Interviewer: The target is a bacterial transcriptional regulator of the Rrf2 family, and the site is a mostly helical surface with an adjoining loop. The binder is a nanobody, numbered sequentially along its chain.

Target sequence: MSYSLSLSKAILVVIFVSDKIQQGMFDFLPTKTIAEVINIPRPTLVKILQNLSRVGILETKEGKNGGVRLAKSPKELTVLDIFNAMESDKSLFQTSFNILAEGGRPDKAQESVAQLLNSAEREMKKTLATKTIAEILEEMS

Starting nanobody: QLQLVESGGGLVQAGGSMRLSCAASRNINGLDMGWHRQAPGKQRELVAKIFVEVTKYADSVKGRFTISRDNTKNTVYLQMNSLKVEDTAVYYCAAQSFFSSKAYWGQGTQVTVSS

Predicted structure:
């Protein structure tokens, strides 16, 4: 699991695409332009775009005027949506339970750690849900 | 730090042409570049902008003005044709990186169109 750079890059890609489309500079933003301006390695960018397209955050077009654009309004798109798109099917913390210790103390420790980590994940997701892409674009001005 | 220096302004008769240049102190690749103008007693207004190869113009200058760039010289140009007295203003070059909330501005160059 690699939340750090992939998520941050995905957020920047979405913000960049939104900014240039909103400015009326492009109908679809070419992938080459994204890679060059944001300085993201092409394989990394392709993976980000695939993940975002798979869940309907981005729309793609082939051909000479092709590229990517948002499939949703920046006002309706949160940072949490991008996080969920970049997270396949996994929880942030894997708390199920690869220990096979038995007894009162191991069981209580496992329960305590699981509760702590689930709470941390909930608060992180709550924070990511508080900000839309439109709000980030507005703050950039 | 990015420094922008405009040149090429001056006095021109209506119907004439003039080319403004904006020299940047460093690489302008990937920057939003543009020209703004401010007539006496008026607010500064966007005239033209360029990002990569894509351009946009204010309605008042479409078909008469052309913005272009030469990345090898770190320079942006504004070709102004069919000039009108209403085009008289101080013209400012502006640049902004996607990664910065701050726009950079030149000191401006005066363009005066006489009838």
């Amino acid at each position: 699991m690699s939340y750090s750079l992939s998520l941050s890059k995905a957020i920047l890609v979405v913000i960049f695409v939104s900014d240039k489309i909103q400015q009326g500079m492009f109908d679809f933003l070419p992938t080459k332009t994204i890679a060059e301006v944001i300085n993201i390695p092409r394989p990394t960018l392709v993976k980000i775009l695939q993940n975002l397209s798979r869940v309907g955050i981005l729309e793609t077009k082939e051909g000479k005027n092709g590229g990517v654009r948002l499939a949703k309004s920046p006002k309706e798109l949160t940072v949490l949506d991008i996080f969920n798109a970049m997270e396949s099917d996994k929880s942030l913390f894997q708390t199920s339970f690869n220990i096979l210790a038995e007894g009162g103390r191991p069981d209580k420790a496992q329960e305590s750690v699981a509760q702590l980590l689930n709470s941390a994940e909930r608060e992180m997701k709550k924070t990511l849900a508080t900000k839309t892409i439109a709000e980030i674009l507005e703050e950039m001005s | 730090q990015l420094q922008l220096v405009e040149s090429g302004g001056g006095l021109v008769q209506a119907g004439g042409s003039m080319r403004l240049s904006c020299a940047a102190s460093r690489n302008i690749n990937g920057l939003d570049m543009g020209w703004h103008r401010q007539a006496p007693g008026k607010q500064r207004e966007l005239v033209a902008k360029i990002f990569v190869e894509v351009t946009k113009y204010a309605d008042s200058v479409k078909g008469r003005f052309t913005i272009s760039r030469d990345n090898t010289k770190n320079t942006v140009y504004l070709q102004m044709n069919s000039l009108k007295v209403e085009d008289t203003a101080v013209y400012y070059c502006a640049a902004q990186s996607f990664f910065s909330s701050k726009a950079y501005w030149g000191q401006g160059t005066q363009v005066t169109v006489s009838s």

How are the variants judged?

Designer: Every structure and outcome is a computed prediction, with nothing measured in a lab. Each variant is built on and compared with the best design so far, the reference.

Interviewer: Might G30->A + F51->L be expected to bind more poorly?

Designer: No, it should bind better, and it becomes the reference. In CDR2, leucine keeps phenylalanine's contacts with target F16, K20, T33 and V37 but leaves F26. Binder V52 now meets target T33 and E36, and binder V54 reaches target P30, so a smaller side chain may let the loop settle. CDR1's A30, like the glycine, only grazes the target. Neither mutation can be credited alone.

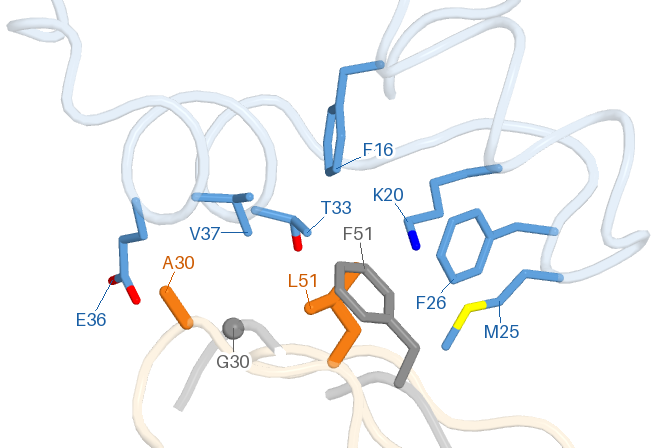
G30->A + F51->L, with old side chains gray, new ones orange and target residues blue, including F16, K20, T33 and V37. In every panel, a dashed line is a polar contact in that particular model; the discussion ignores those that don't recur across predictions.

Interviewer: Were the binder to carry K56->Y, how would it fare?

Designer: Likely better, so Y56 is kept. This CDR2 lysine hydrogen-bonds to the backbone of target Q23 and G24 and lies against G24 and M25. Tyrosine keeps only M25. Its ring may suit that greasy methionine well enough to outweigh the lost hydrogen bonds.

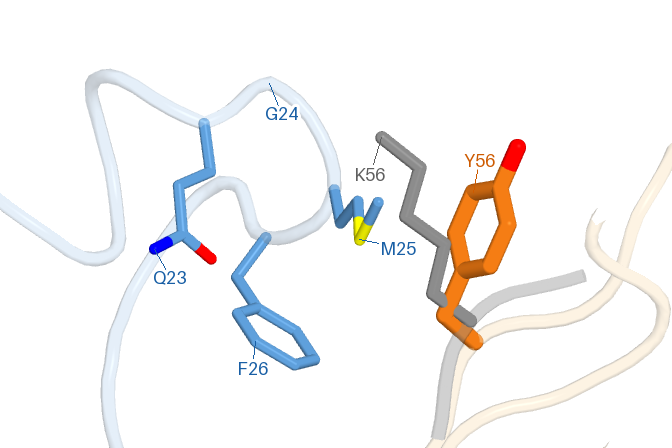
K56->Y beside target Q23, G24, M25 and F26.

Interviewer: Does S101->R bind less well in the predictions?

Designer: No, it is predicted to bind better and is carried forward. The CDR3 serine has no lasting contact, whereas the long, positive arginine forms a salt bridge with target D19 and rests against M140.

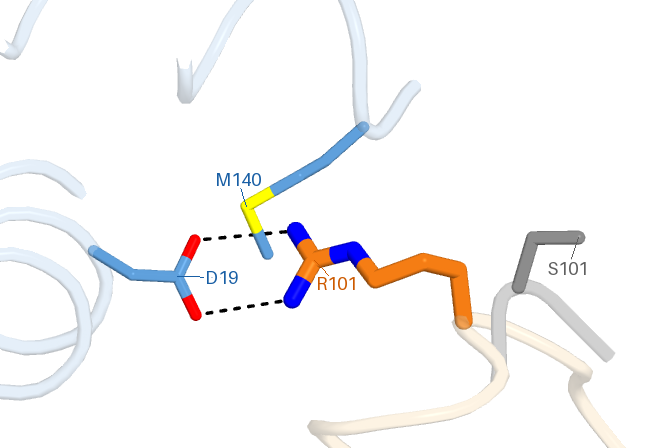
S101->R beside target D19 and M140.

Interviewer: Hypothetically, would A30->L + E53->I make binding worse or better?

Designer: Far worse, by prediction, so the reference stands. Beforehand, A30 touches target V37, and CDR2's E53 forms a salt bridge with target K32. The variant cannot be placed reliably on the target. Lost charge or added bulk could be responsible.

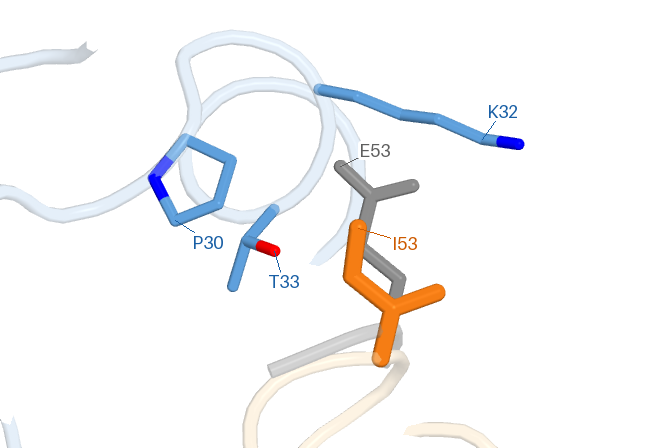
E53->I beside target P30, K32 and T33.

Interviewer: Rate V52->N: helps, hurts or neutral?

Designer: It hurts predicted binding and is dropped. The CDR2 valine nestles against target T33 and E36. Asparagine instead hydrogen-bonds to E36, while binder E53 loses its bridge to target K32 and binder L51 leaves target K20. The new bond apparently cannot repay that disturbance.

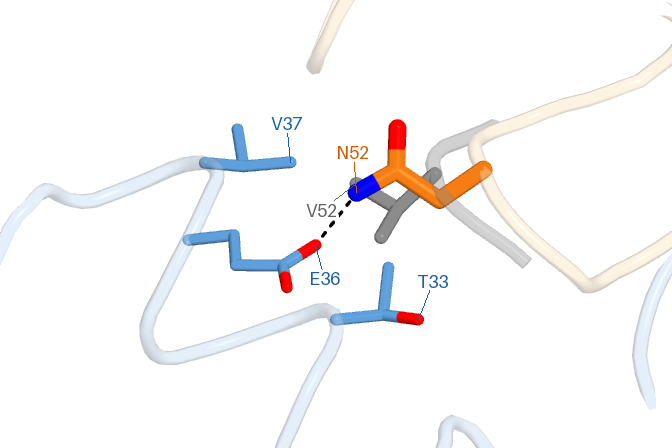
V52->N beside target T33, E36 and V37.

Interviewer: Might D32->E + R101->S be expected to bind more poorly?

Designer: No, binding should be similar, and the reference stays. Either acid at CDR1 position 32 pairs with target K20, while serine gives up the bridge to target D19. Since arginine helps in the earlier comparison, glutamate may be offsetting its loss.

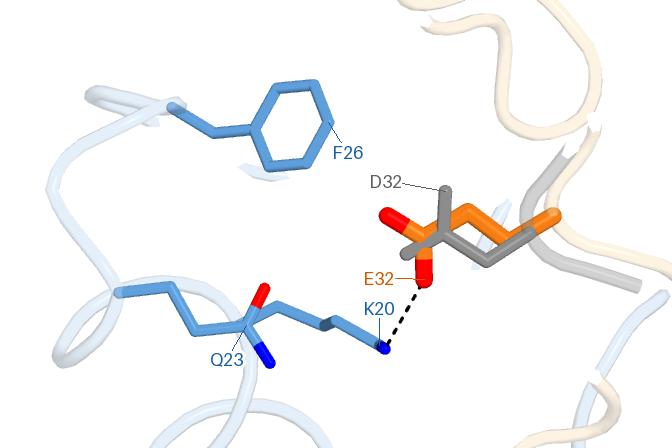
D32->E beside target K20, Q23 and F26.

Interviewer: Were the binder to carry E53->D + F98->G, how would it fare?

Designer: Likely worse, so neither is kept. Aspartate preserves the bridge to target K32, with less packing. CDR3's F98 lies against target I15, F16, D19 and M140, whereas glycine merely brushes F16 and D19. Losing the ring is a plausible cause, though the shorter acid may contribute.

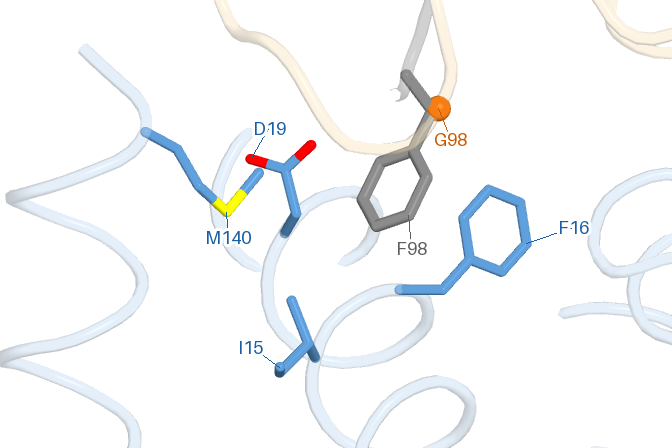
F98->G beside target I15, F16, D19 and M140.

Interviewer: Is A30->T + D32->E predicted to bind less well than the reference?

Designer: No, it should bind better, and both are adopted. Position 30 still touches target V37, and position 32 still pairs with target K20. Elsewhere, binder E53 gains target P30 and binder F98 gains target L12. The longer acid may allow better seating, but threonine could matter too.

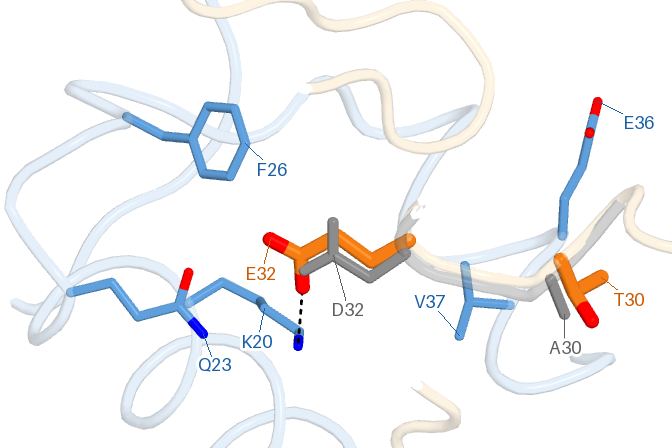
A30->T + D32->E beside target K20, Q23, F26, E36 and V37.

Interviewer: Hypothetically, would F98->V make binding worse or better?

Designer: Worse, as modelled, so F98 stays. The ring spans target L12, I15, F16, D19 and M140, while valine reaches just F16 and V37. Binder F99 picks up target I15 and F16, apparently without making up the difference. This patch seems to need size as well as hydrophobicity.

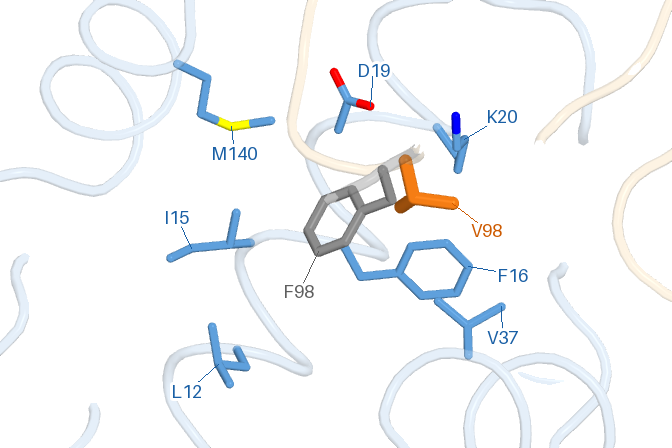
F98->V amid target residues including L12, I15, F16, V37 and M140.

Interviewer: Rate E32->W + T55->W: helps, hurts or neutral?

Designer: It hurts predicted binding badly and is discarded. In the reference, E32 pairs with target K20, and CDR2's T55 skims target F26. The variant has no trustworthy bound arrangement, so lost charge and crowding by the tryptophans remain guesses.

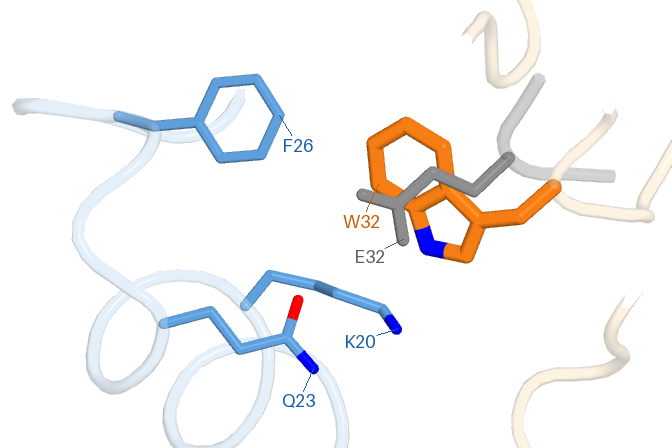
E32->W beside target K20, Q23 and F26.

Interviewer: Might E53->F + T55->L be expected to bind more poorly?

Designer: Yes, far poorer binding is expected, and the reference holds. Phenylalanine still touches target K32 but loses the salt bridge and the contact with target P30. Leucine, like threonine, hardly meets target F26. Contacts with target L12 and V37 also disappear. The missing charge is a likely contributor, though it is not isolated.

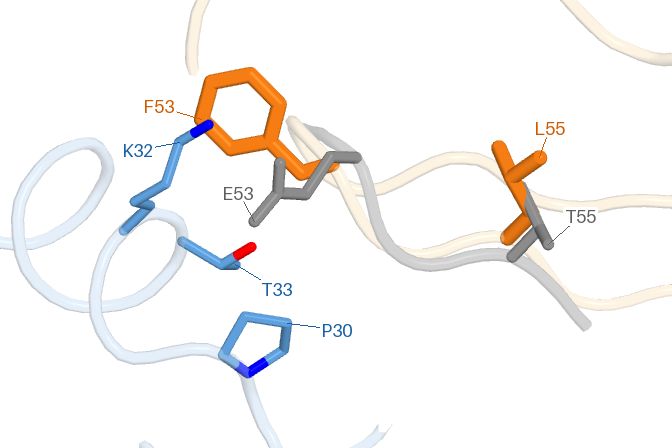
E53->F + T55->L with target P30, K32 and T33.

Interviewer: Were the binder to carry R101->S alone, how would it fare?

Designer: Likely worse, so arginine remains. Serine holds neither target D19 nor M140. This supports the idea that D32->E masks the same loss when the two mutations come together.

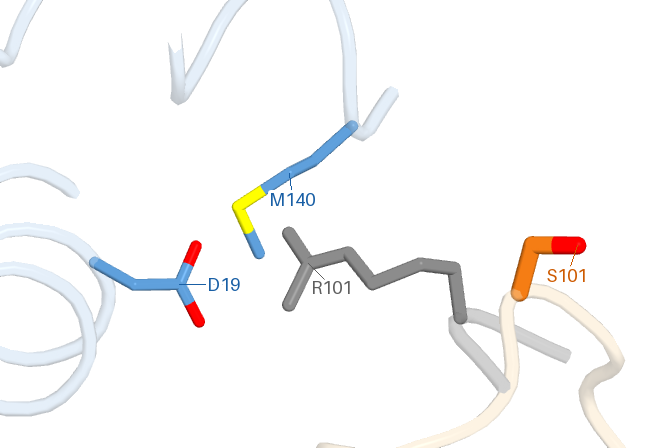
R101->S beside target D19 and M140.

Interviewer: Does V52->K bind less well in the predictions?

Designer: Yes, it is predicted to bind far less well, and valine stays. Lysine keeps target T33 and E36, adds V37 and even forms a salt bridge with E36. However, binder E53 loses its packing against target P30 and K32, and binder F99 leaves target L12. As with asparagine, a new polar contact seems to unsettle the neighbors, though that hardly explains so large a drop.

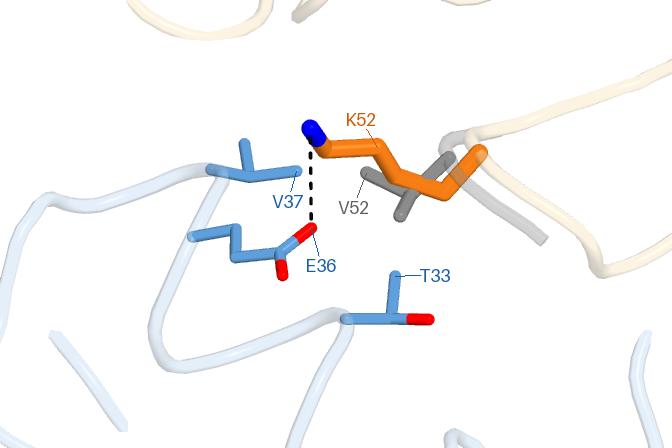
V52->K beside target T33, E36 and V37.

Interviewer: Hypothetically, would Y56->D make binding worse or better?

Designer: Worse is the prediction, so tyrosine is retained. Aspartate keeps target M25 and adds F26, while binder E53 loses packing against target P30 and K32. With both lysine and aspartate trailing tyrosine, charge may suit this nonpolar spot poorly.

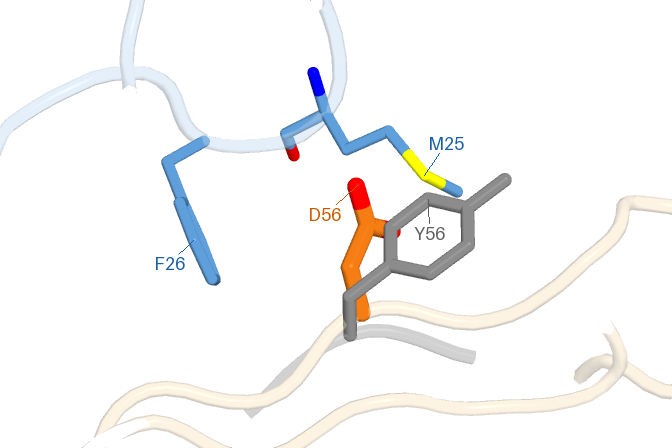
Y56->D beside target M25 and F26.

Interviewer: Rate E53->D + R101->D: helps, hurts or neutral?

Designer: It is expected to hurt and is not kept. D53 hydrogen-bonds to target T33 in place of the contacts with P30 and K32. D101 loses target D19 and M140, and D19 might repel it. Both salt bridges go, so the blame cannot be divided.

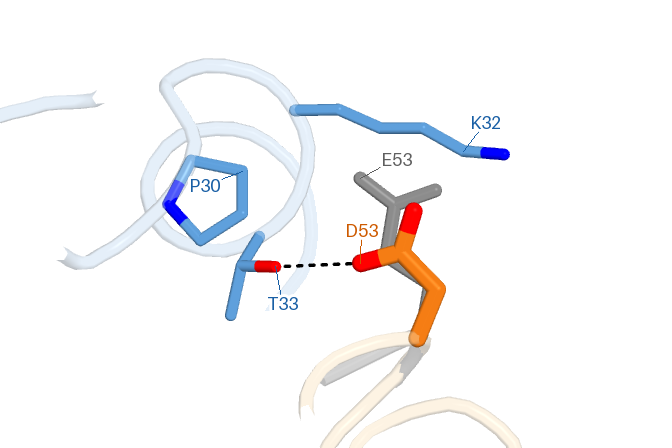
E53->D beside target P30, K32 and T33.

Interviewer: Which design is best overall?

Designer: The one carrying G30->T + D32->E + F51->L + K56->Y + S101->R. It is predicted to bind far better than the start, with moderate confidence in the modelled interface.

Its sequence: QLQLVESGGGLVQAGGSMRLSCAASRNINTLEMGWHRQAPGKQRELVAKILVEVTYYADSVKGRFTISRDNTKNTVYLQMNSLKVEDTAVYYCAAQSFFSRKAYWGQGTQVTVSS

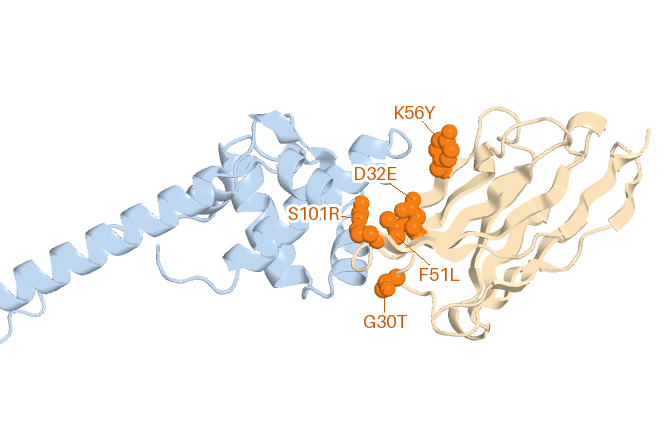
The final complex, with the target pale blue, the binder pale orange and side chains that differ from the start as orange spheres.

Interviewer: What does this target want from a binder?

Designer: The predictions favor nonpolar contacts flanked by matched charges. They prefer a large ring at binder 98 against target L12, I15, F16 and M140, and tyrosine at binder 56 against target M25. Compact side chains, binder T30, L51 and V52, cover the helix around target T33 and V37, though only the valine is tested alone. The favored charge pairs are binder E32 with target K20, binder E53 with target K32 and, best supported, binder R101 with target D19.

They disfavor shrinking binder 98, putting a charge at 56, or placing asparagine or lysine at 52, even when new contacts appear. Hydrophobic replacements for the binder's acids at 32 and 53 also look best avoided, although that evidence comes only from paired mutations.